Scientist: The target is a helix-turn-helix protein from Sphingomonadaceae: MALKDLKGSVFSVSEDLIEDIVRSYVRYDSDEKSIVMTPEAASLSNKVKVLVYLTANEGWPYVIDDYTVQPLAPKDMEAPLGMKGGSLRPTLRALEADNFIRKMGSGYRVIAANLAKVKSHLGSGK

The starting nanobody, numbered sequentially along its chain, is: QVQLVESGGGLVQPGGSLRLSCVDSRSTFGLDTKNWYRQAPGKERELVAALGWSGGTYYADSVKGRFTISRDNAKNTVYLQMRDLKPEDTAVYYCNLMLFSPDGLDPWGQGTQVTVSS

Predicted structure:
Amino acid sequence: MALKDLKGSVFSVSEDLIEDIVRSYVRYDSDEKSIVMTPEAASLSNKVKVLVYLTANEGWPYVIDDYTVQPLAPKDMEAPLGMKGGSLRPTLRALEADNFIRKMGSGYRVIAANLAKVKSHLGSGK
Amino acid sequence: QVQLVESGGGLVQPGGSLRLSCVDSRSTFGLDTKNWYRQAPGKERELVAALGWSGGTYYADSVKGRFTISRDNAKNTVYLQMRDLKPEDTAVYYCNLMLFSPDGLDPWGQGTQVTVSS
């Protein structure tokens, strides 16, 4: 085994994992380069809704060739999520404290290494 | 059901210290975030500090370096240690859990009053 075989996909999260998390809750609009929340997403808690949206953002390279994932700023997340800043910003702070997302400049991205934990805990409250 | 009970509030002089406690009636496990909010008269409730399940923290800029959030899992208790208190810290402080649940409502405590006055 050479060291190159240990070069993981730390920065290229599995498409299957992303899909498992977001499939019921988002649709991609490649023309507008936007993520649209489905009606099923309306019942999600704030914490889960935000995490699903940011996870979907990691999926753009599988939808659009040569796409570089951009961190999402809170102000650009309000309308797509149907959340006001008073609800959104505390939710982002909680997810950051949980080490599920990381602030990068003025925006946020999910911490890819922790997505498996996200999948395993979705629905555990039922 | 989850019940949160805050204690430790009171009247303190500027520069003083208080430690707030929040007892969670259930076993704490899973991906819940433990939070302290405060609400001053006539103002909206604001997040003061958060403690993630993995030990990460968040603090509002107005309290950084003065407030410390911590937990004691054996006692199901979350603490907010407040030092160098200022009149602008006067508020009702609330404990809150942000549950990692597809459709759950986050529980809130009843609140404990902190008054910083000379």

Colleague: All structures and binding outcomes here are computed predictions, and none comes from an assay.

Scientist: What happens with the binder mutations Ala50→Arg and Trp53→Met, both in CDR2?

Colleague: Predicted affinity decreases. Trp53 lies against target Asp98, Phe100 and Lys117, and its backbone hydrogen-bonds to Asp98, while Ala50 grazes target Ala97. The candidate has no reliable pose, so either lost aromatic surface or arginine's bulk could be responsible.

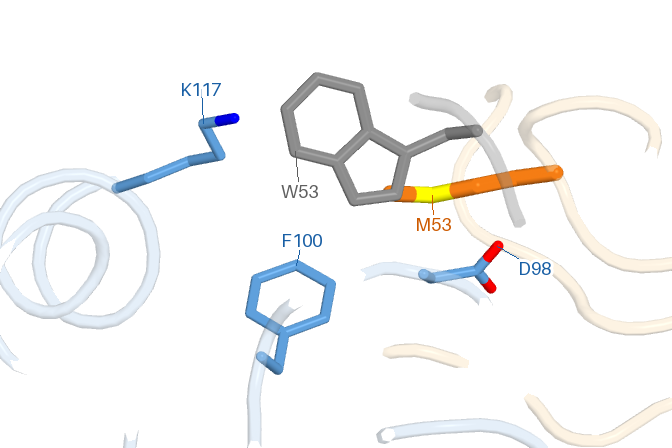
Trp53→Met is shown by target Asp98, Phe100 and Lys117, with the old side chain gray, the new one orange and target residues blue. In every panel, a dashed line is a polar contact in that particular model; the description keeps to bonds found in a majority of the models.

Scientist: And Leu31→Gly in CDR1, with Ser101→Tyr in CDR3?

Colleague: This is a poorer predicted binder than the start, and its placement is uncertain. Leu31 rests on target Phe100 and His121, packing that glycine cannot supply. Ser101 bonds through its backbone to target Ser45, which a bulky ring might disturb.

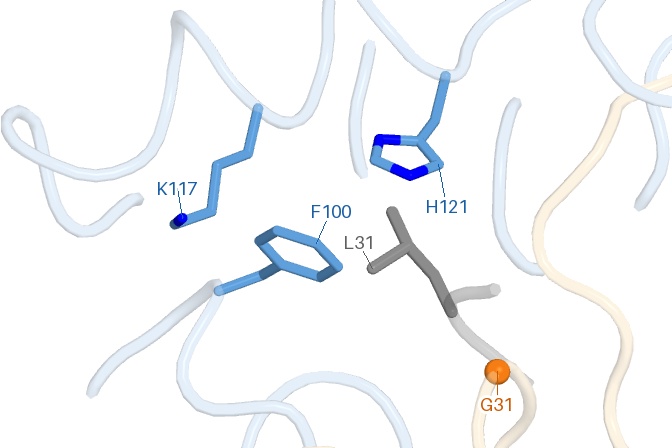
Leu31→Gly is overlaid on the earlier pose beside target Phe100, Lys117 and His121.

Scientist: What about one mutation in each CDR: Leu31→Thr, Gly52→Ile and Met98→Tyr?

Colleague: Computed binding goes down, with no dependable structure. Met98 fits against target Lys47, Pro90, Thr91 and Ala94, where a rigid ring may adapt less well. Threonine also offers less hydrophobic surface than Leu31, and isoleucine adds bulk near target Ala97 and Asp98.

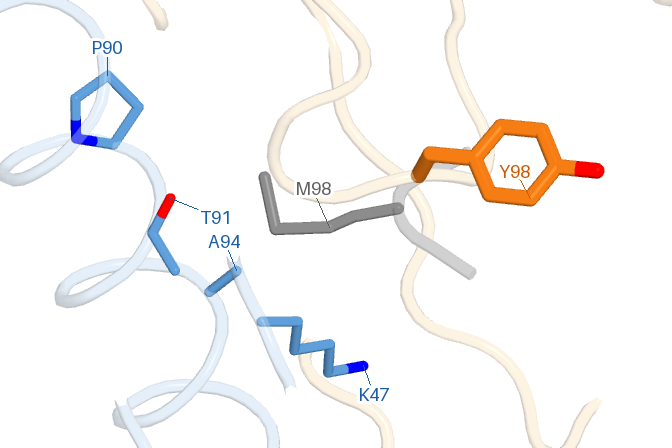
Met98→Tyr is laid onto the earlier pose among target Lys47, Pro90, Thr91 and Ala94.

Scientist: How do Tyr58→Gln in CDR2 and Ser101→Gln fare?

Colleague: Predicted affinity is essentially unchanged, so the start remains the running best. Position 58 trades target Arg93 for Glu96 and Ala97, while Gln101 keeps the backbone bond to target Ser45. Binder Tyr37 gains packing against target Pro90, but binder Ser54 loses its bond to target Asp98. These exchanges may cancel.

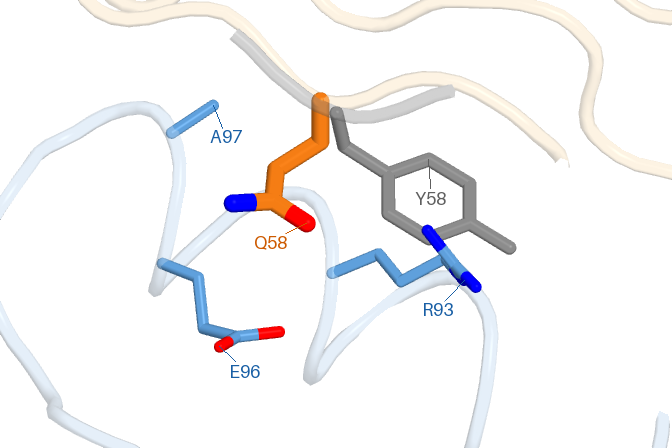
Tyr58→Gln appears with target Arg93, Glu96 and Ala97.

Scientist: What comes of Phe29→Ser in CDR1 and Pro102→Leu in CDR3?

Colleague: Predicted affinity increases, and both mutations enter the running best. Pro102 only skims the target, whereas Leu102 packs against target Leu44 and Leu122 and makes a backbone hydrogen bond to Ser43. Leucine offers hydrophobic reach and a less constrained backbone. Position 29 has no lasting contact either way, so Leu102 is the likelier contributor, though it is not isolated.

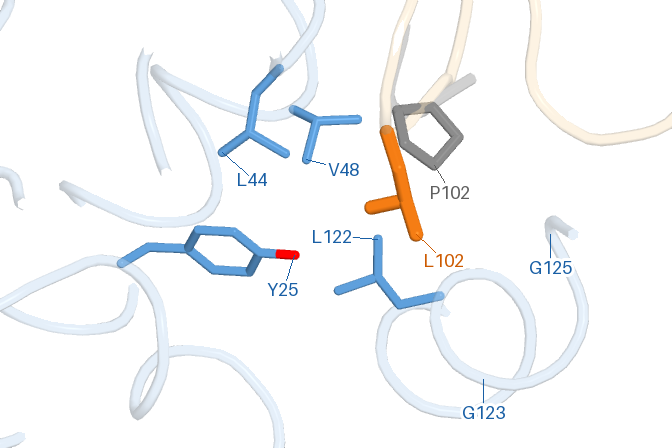
Pro102→Leu is shown among target Tyr25, Leu44, Val48 and Leu122.

Scientist: On that design, what do Ser54→Arg in CDR2 and Phe100→Trp in CDR3 do?

Colleague: Computed binding goes down sharply, and no convincing pose emerges. Binder Phe100 occupies a largely hydrophobic patch formed by target Val48, Leu51, Phe100, Val118, His121 and Leu122. Tryptophan may be too big for it, or arginine may crowd target Ala97 to Asn99, which Ser54 merely brushes.

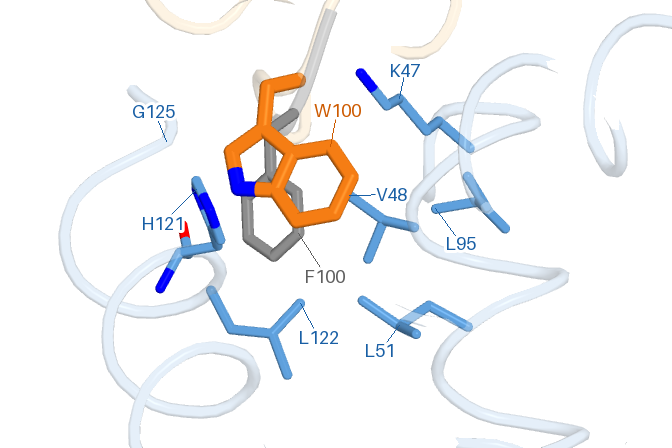
Binder Phe100→Trp is drawn with target Val48, Leu51, His121 and Leu122.

Scientist: And Tyr58→Trp with Gly104→Phe in CDR3?

Colleague: The pair is computed to be strongly unfavorable. Tyr58 leans on target Arg93, and Gly104 sits beside target Ser43 and Ser45. Phenylalanine may deny the loop room or a conformation that glycine allows, but without a trustworthy pose the larger ring at 58 is also suspect.

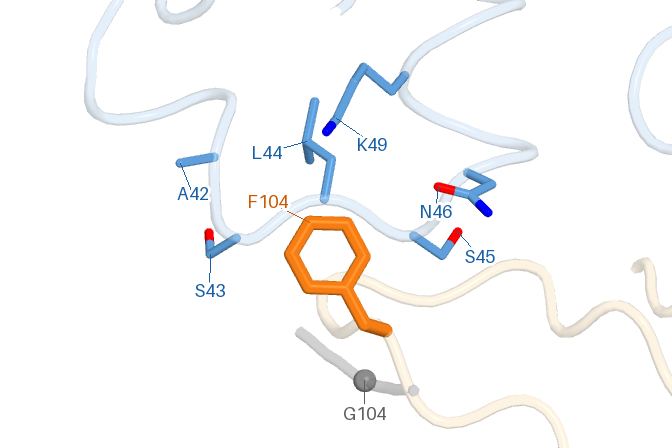
Gly104→Phe appears beside target Ser43, Leu44, Ser45 and Asn46.

Scientist: Suppose CDR2 takes Gly52→Asn, Trp53→Arg and Tyr58→Arg?

Colleague: Predicted affinity is far lower, and the binder cannot be placed reliably. Both aromatic side chains are gone. Although target Asp98 could attract arginine, the new positive charges would also lie near target Lys117 and Arg93, so repulsion may compound lost packing. Asn52 may add crowding.

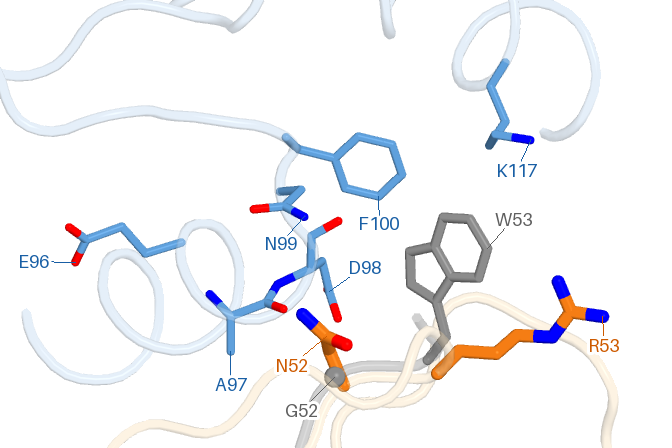
Trp53→Arg and Gly52→Asn are overlaid on the earlier pose near target Ala97, Asp98, Phe100 and Lys117.

Scientist: What about Gly52→Leu, Phe100→Tyr and Ser101→Lys?

Colleague: That candidate is a much poorer predicted binder, with no settled pose. Tyrosine would bring a hydroxyl into the hydrophobic patch, and leucine needs space near target Ala97. Lysine might upset the backbone bonds between Ser101 and target Ser45. These possibilities cannot be separated.

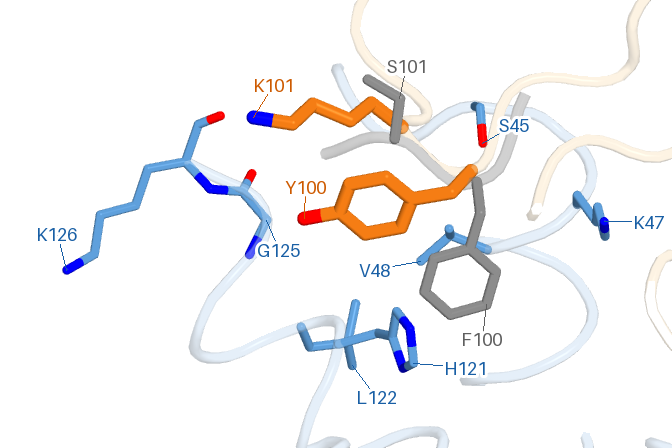
Binder Phe100→Tyr and Ser101→Lys are laid onto the earlier pose by target Ser45, Lys47, Val48 and His121.

Scientist: How does Thr33→Gln in CDR1 do alongside Phe100→Leu?

Colleague: Predicted affinity decreases greatly. Thr33 hydrogen-bonds to target Lys47 and Asp98 while touching Ala94, a geometry that the longer glutamine may not match. Leucine puts less bulk in the hydrophobic patch. The complex is too uncertain to show which matters.

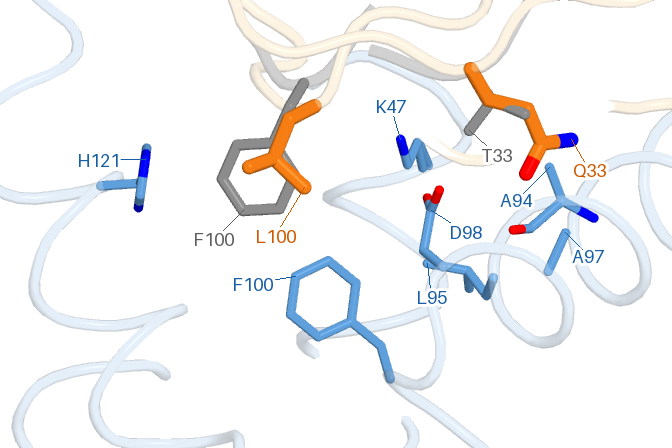
Binder Phe100→Leu and Thr33→Gln are superimposed on the earlier pose with target Lys47, Ala94, Asp98 and His121.

Scientist: And Asp32→Tyr in CDR1 with Phe100→Leu?

Colleague: Computed binding again goes down steeply, without a credible pose. Asp32 has only glancing contact with target Lys47, but its negative charge may complement that lysine, and a ring could disturb neighboring binder Leu31 and Thr33. The smaller residue at 100 could also contribute.

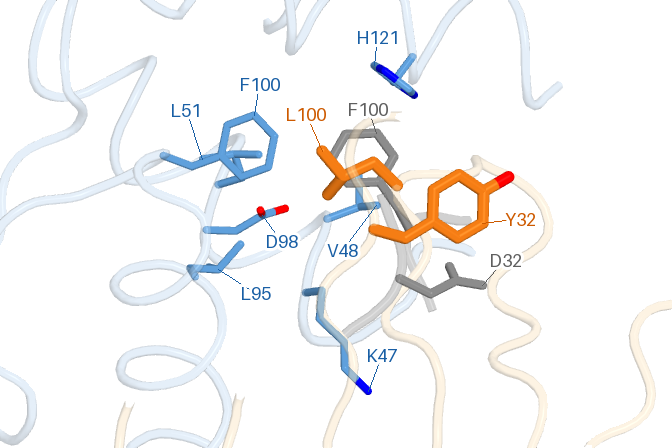
Binder Phe100→Leu and Asp32→Tyr are shown with target Lys47, Val48, Leu51 and His121.

Scientist: What about Gly30→Ser in CDR1 with Phe100→Leu?

Colleague: Predicted affinity is higher, and this becomes the running best. Leu100 retains target Val48, Val118 and His121 and adds a backbone hydrogen bond to His121, though binder Leu31 leaves target Phe100. Gly30 grazes target His121, while Ser30 has no steady contact. Leucine can evidently fit, which suggests that its earlier partners at 32 and 33 are harmful, or that Ser30 helps indirectly.

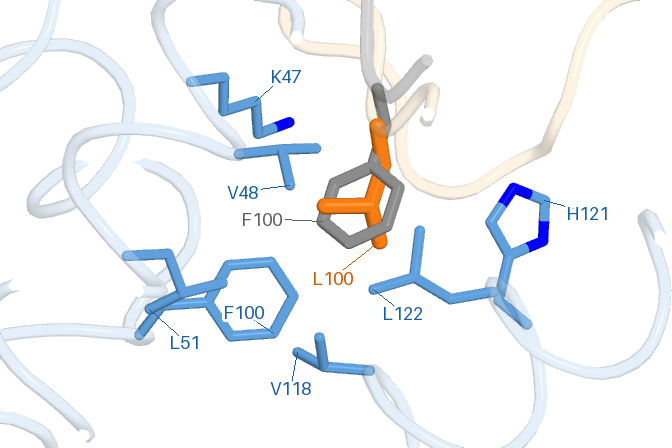
Binder Phe100→Leu sits among target Val48, Leu51, Val118, His121 and Leu122.

Scientist: From there, what follows from Ser29→Phe, Ser54→Thr and, in CDR3, Asp103→Lys?

Colleague: The combination is computed to be unfavorable. Ser29 by now hydrogen-bonds to target His121, and phenylalanine loses that bond. Position 54 shifts its bond from the backbone of target Asp98 to that of Ala97, while position 103 stays marginal. Backbone pairings of binder Gly56 with target Ala97 and binder Ser101 with target Ser45 also disappear, perhaps outweighing new packing between Leu100 and target Phe100.

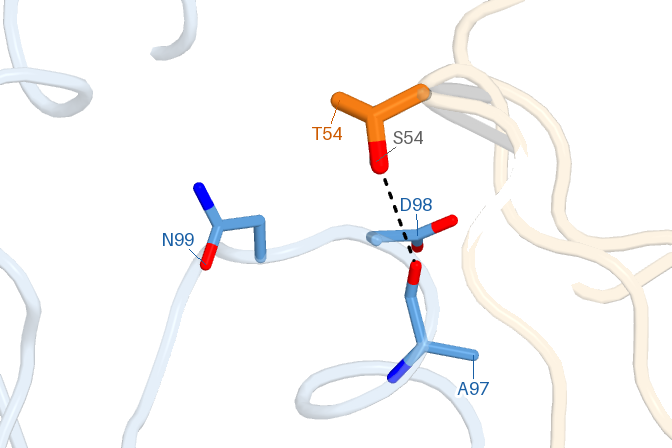
Ser54→Thr is drawn beside target Ala97, Asp98 and Asn99.

Scientist: What do Leu102→Met and Gly104→Thr do in CDR3?

Colleague: Predicted affinity decreases markedly. Methionine keeps leucine's contacts with target Tyr25, Leu44 and Leu122. Thr104, however, loses glycine's backbone-to-backbone hydrogen bond with target Ser43. That points toward position 104, where a branched residue may resist the required backbone shape.

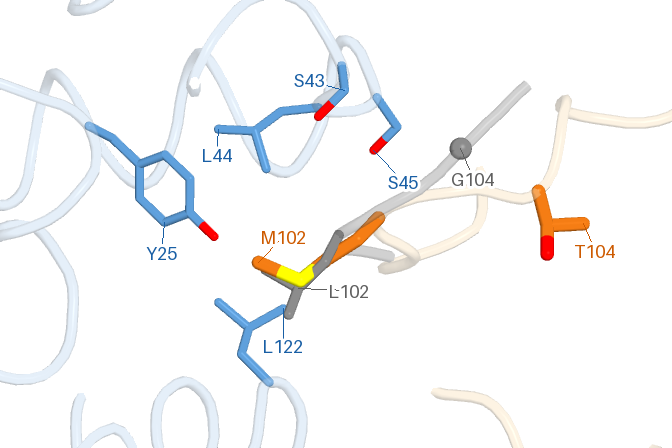
Leu102→Met and Gly104→Thr appear with target Tyr25, Ser43, Leu44 and Leu122.

Scientist: How about Asn35→Leu in CDR1, with Ser54→Asn and Asp103→Lys?

Colleague: Computed binding goes up, and all three join the running best. Leu35 just reaches target Ala94, where asparagine has no steady contact, and binder Leu100 gains packing against target Leu122. Yet position 54 loses its bond to target Asp98, binder Gly56 loses its bond to target Ala97, and Lys103 only brushes target Ser43 and Ser45. The contacts do not clearly explain the gain.

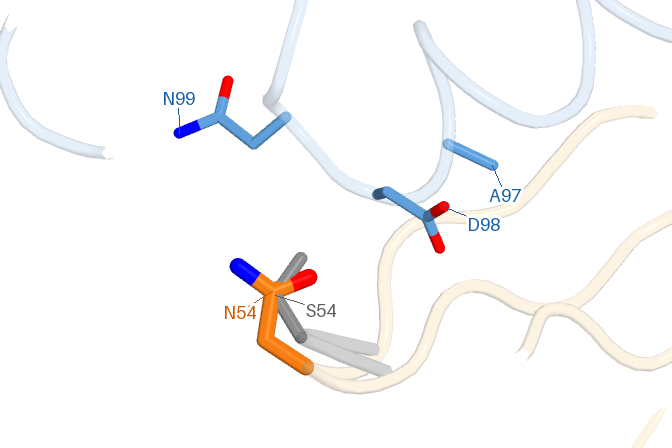
Ser54→Asn is shown next to target Ala97, Asp98 and Asn99.

Scientist: And Gly56→Ile in CDR2 with Lys103→Thr?

Colleague: It is a poorer predicted binder. Ile56 packs against target Ala97 and Asn99, where glycine makes little contact, and binder Asn54 gains a bond to target Asp98. Thr103 remains peripheral. These contacts do not account for the decline, though loop strain or the lost charge might.

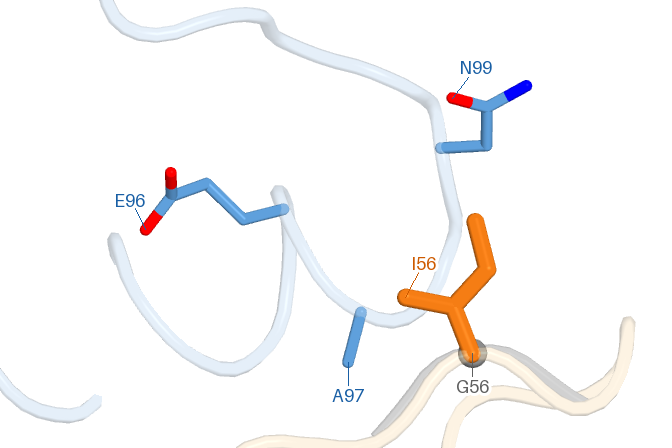
Gly56→Ile appears by target Glu96, Ala97 and Asn99.

Scientist: What happens with Asn54→His and Gly56→Thr?

Colleague: Predicted affinity is much lower, and no pose is dependable. Asn54 lightly touches target Ala97 to Asn99, and Gly56 borders Ala97. A ring and a branched side chain may distort this turn, which adjoins binder Trp53.

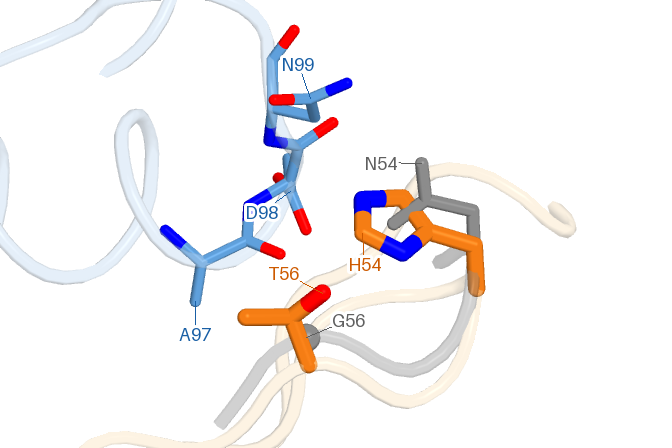
Asn54→His and Gly56→Thr are drawn with target Ala97, Asp98 and Asn99.

Scientist: And Ser101→Asn with Asp106→Glu, both in CDR3?

Colleague: Computed binding goes down. Binder residues 99 and 101 lose their backbone bonds to target Ser45, and Leu100 loses its bond to target His121 and its packing against Leu122. Glu106 gives up faint contact with target Ser45 and Asn46. Binder Lys103 settles against target Ser43, but the pattern suggests a displaced loop.

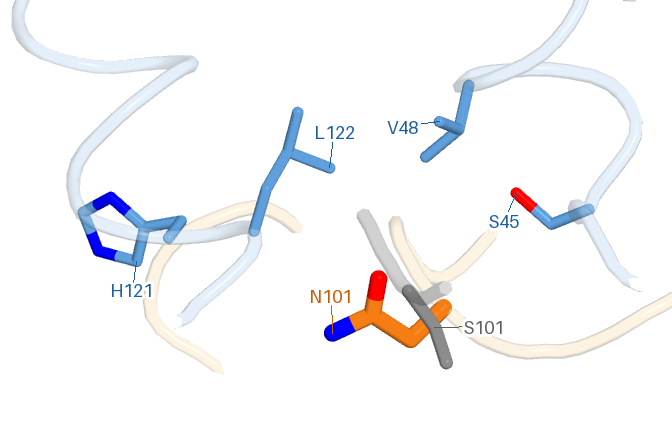
Ser101→Asn is shown among target Ser45, Val48, His121 and Leu122.

Scientist: Which design is best overall?

Colleague: The one carrying Phe29→Ser, Gly30→Ser, Asn35→Leu, Ser54→Asn, Phe100→Leu, Pro102→Leu and Asp103→Lys. Its predicted affinity is far higher than the starting design's, with moderate confidence in the interface. Its sequence is: QVQLVESGGGLVQPGGSLRLSCVDSRSTSSLDTKLWYRQAPGKERELVAALGWNGGTYYADSVKGRFTISRDNAKNTVYLQMRDLKPEDTAVYYCNLMLLSLKGLDPWGQGTQVTVSS

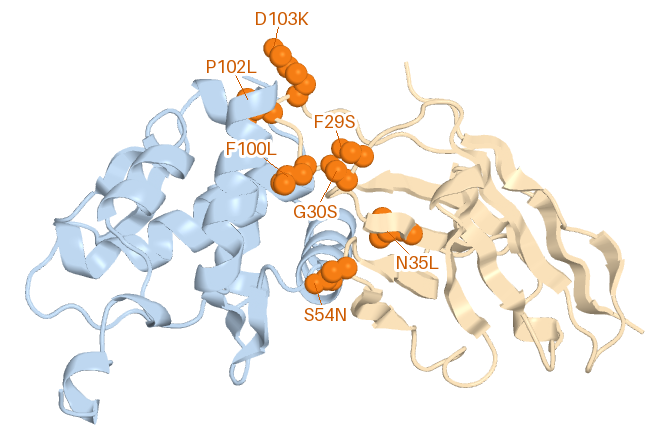
The final complex shows the target in pale blue and the binder in pale orange, with side chains that differ from the start as orange spheres.

Scientist: So what does this target want from a binder?

Colleague: The predictions favor medium-sized hydrophobic side chains in CDR3, with Leu100 against target His121 and Leu122, and Leu102 against target Leu44 and Leu122. They also favor a loop shape that lets the backbones of Leu99 and Ser101 bond to target Ser45, and that of Gly104 to target Ser43.

Elsewhere, they favor keeping small, polar Thr33 between target Lys47 and Asp98, hydrophobic Leu31 by target Lys117 and His121, and aromatic Trp53 on target Asp98, Phe100 and Lys117. Binder Met98, Tyr58 and framework Tyr37 and Leu47 cover the target helix around Pro90 and Arg93.

Candidates that enlarge the binder's glycines at 52, 56 or 104, replace Trp53, or put tyrosine or tryptophan at 100 all have lower predicted affinity. Since those mutations always come with others, they are risks to avoid rather than proven individual causes.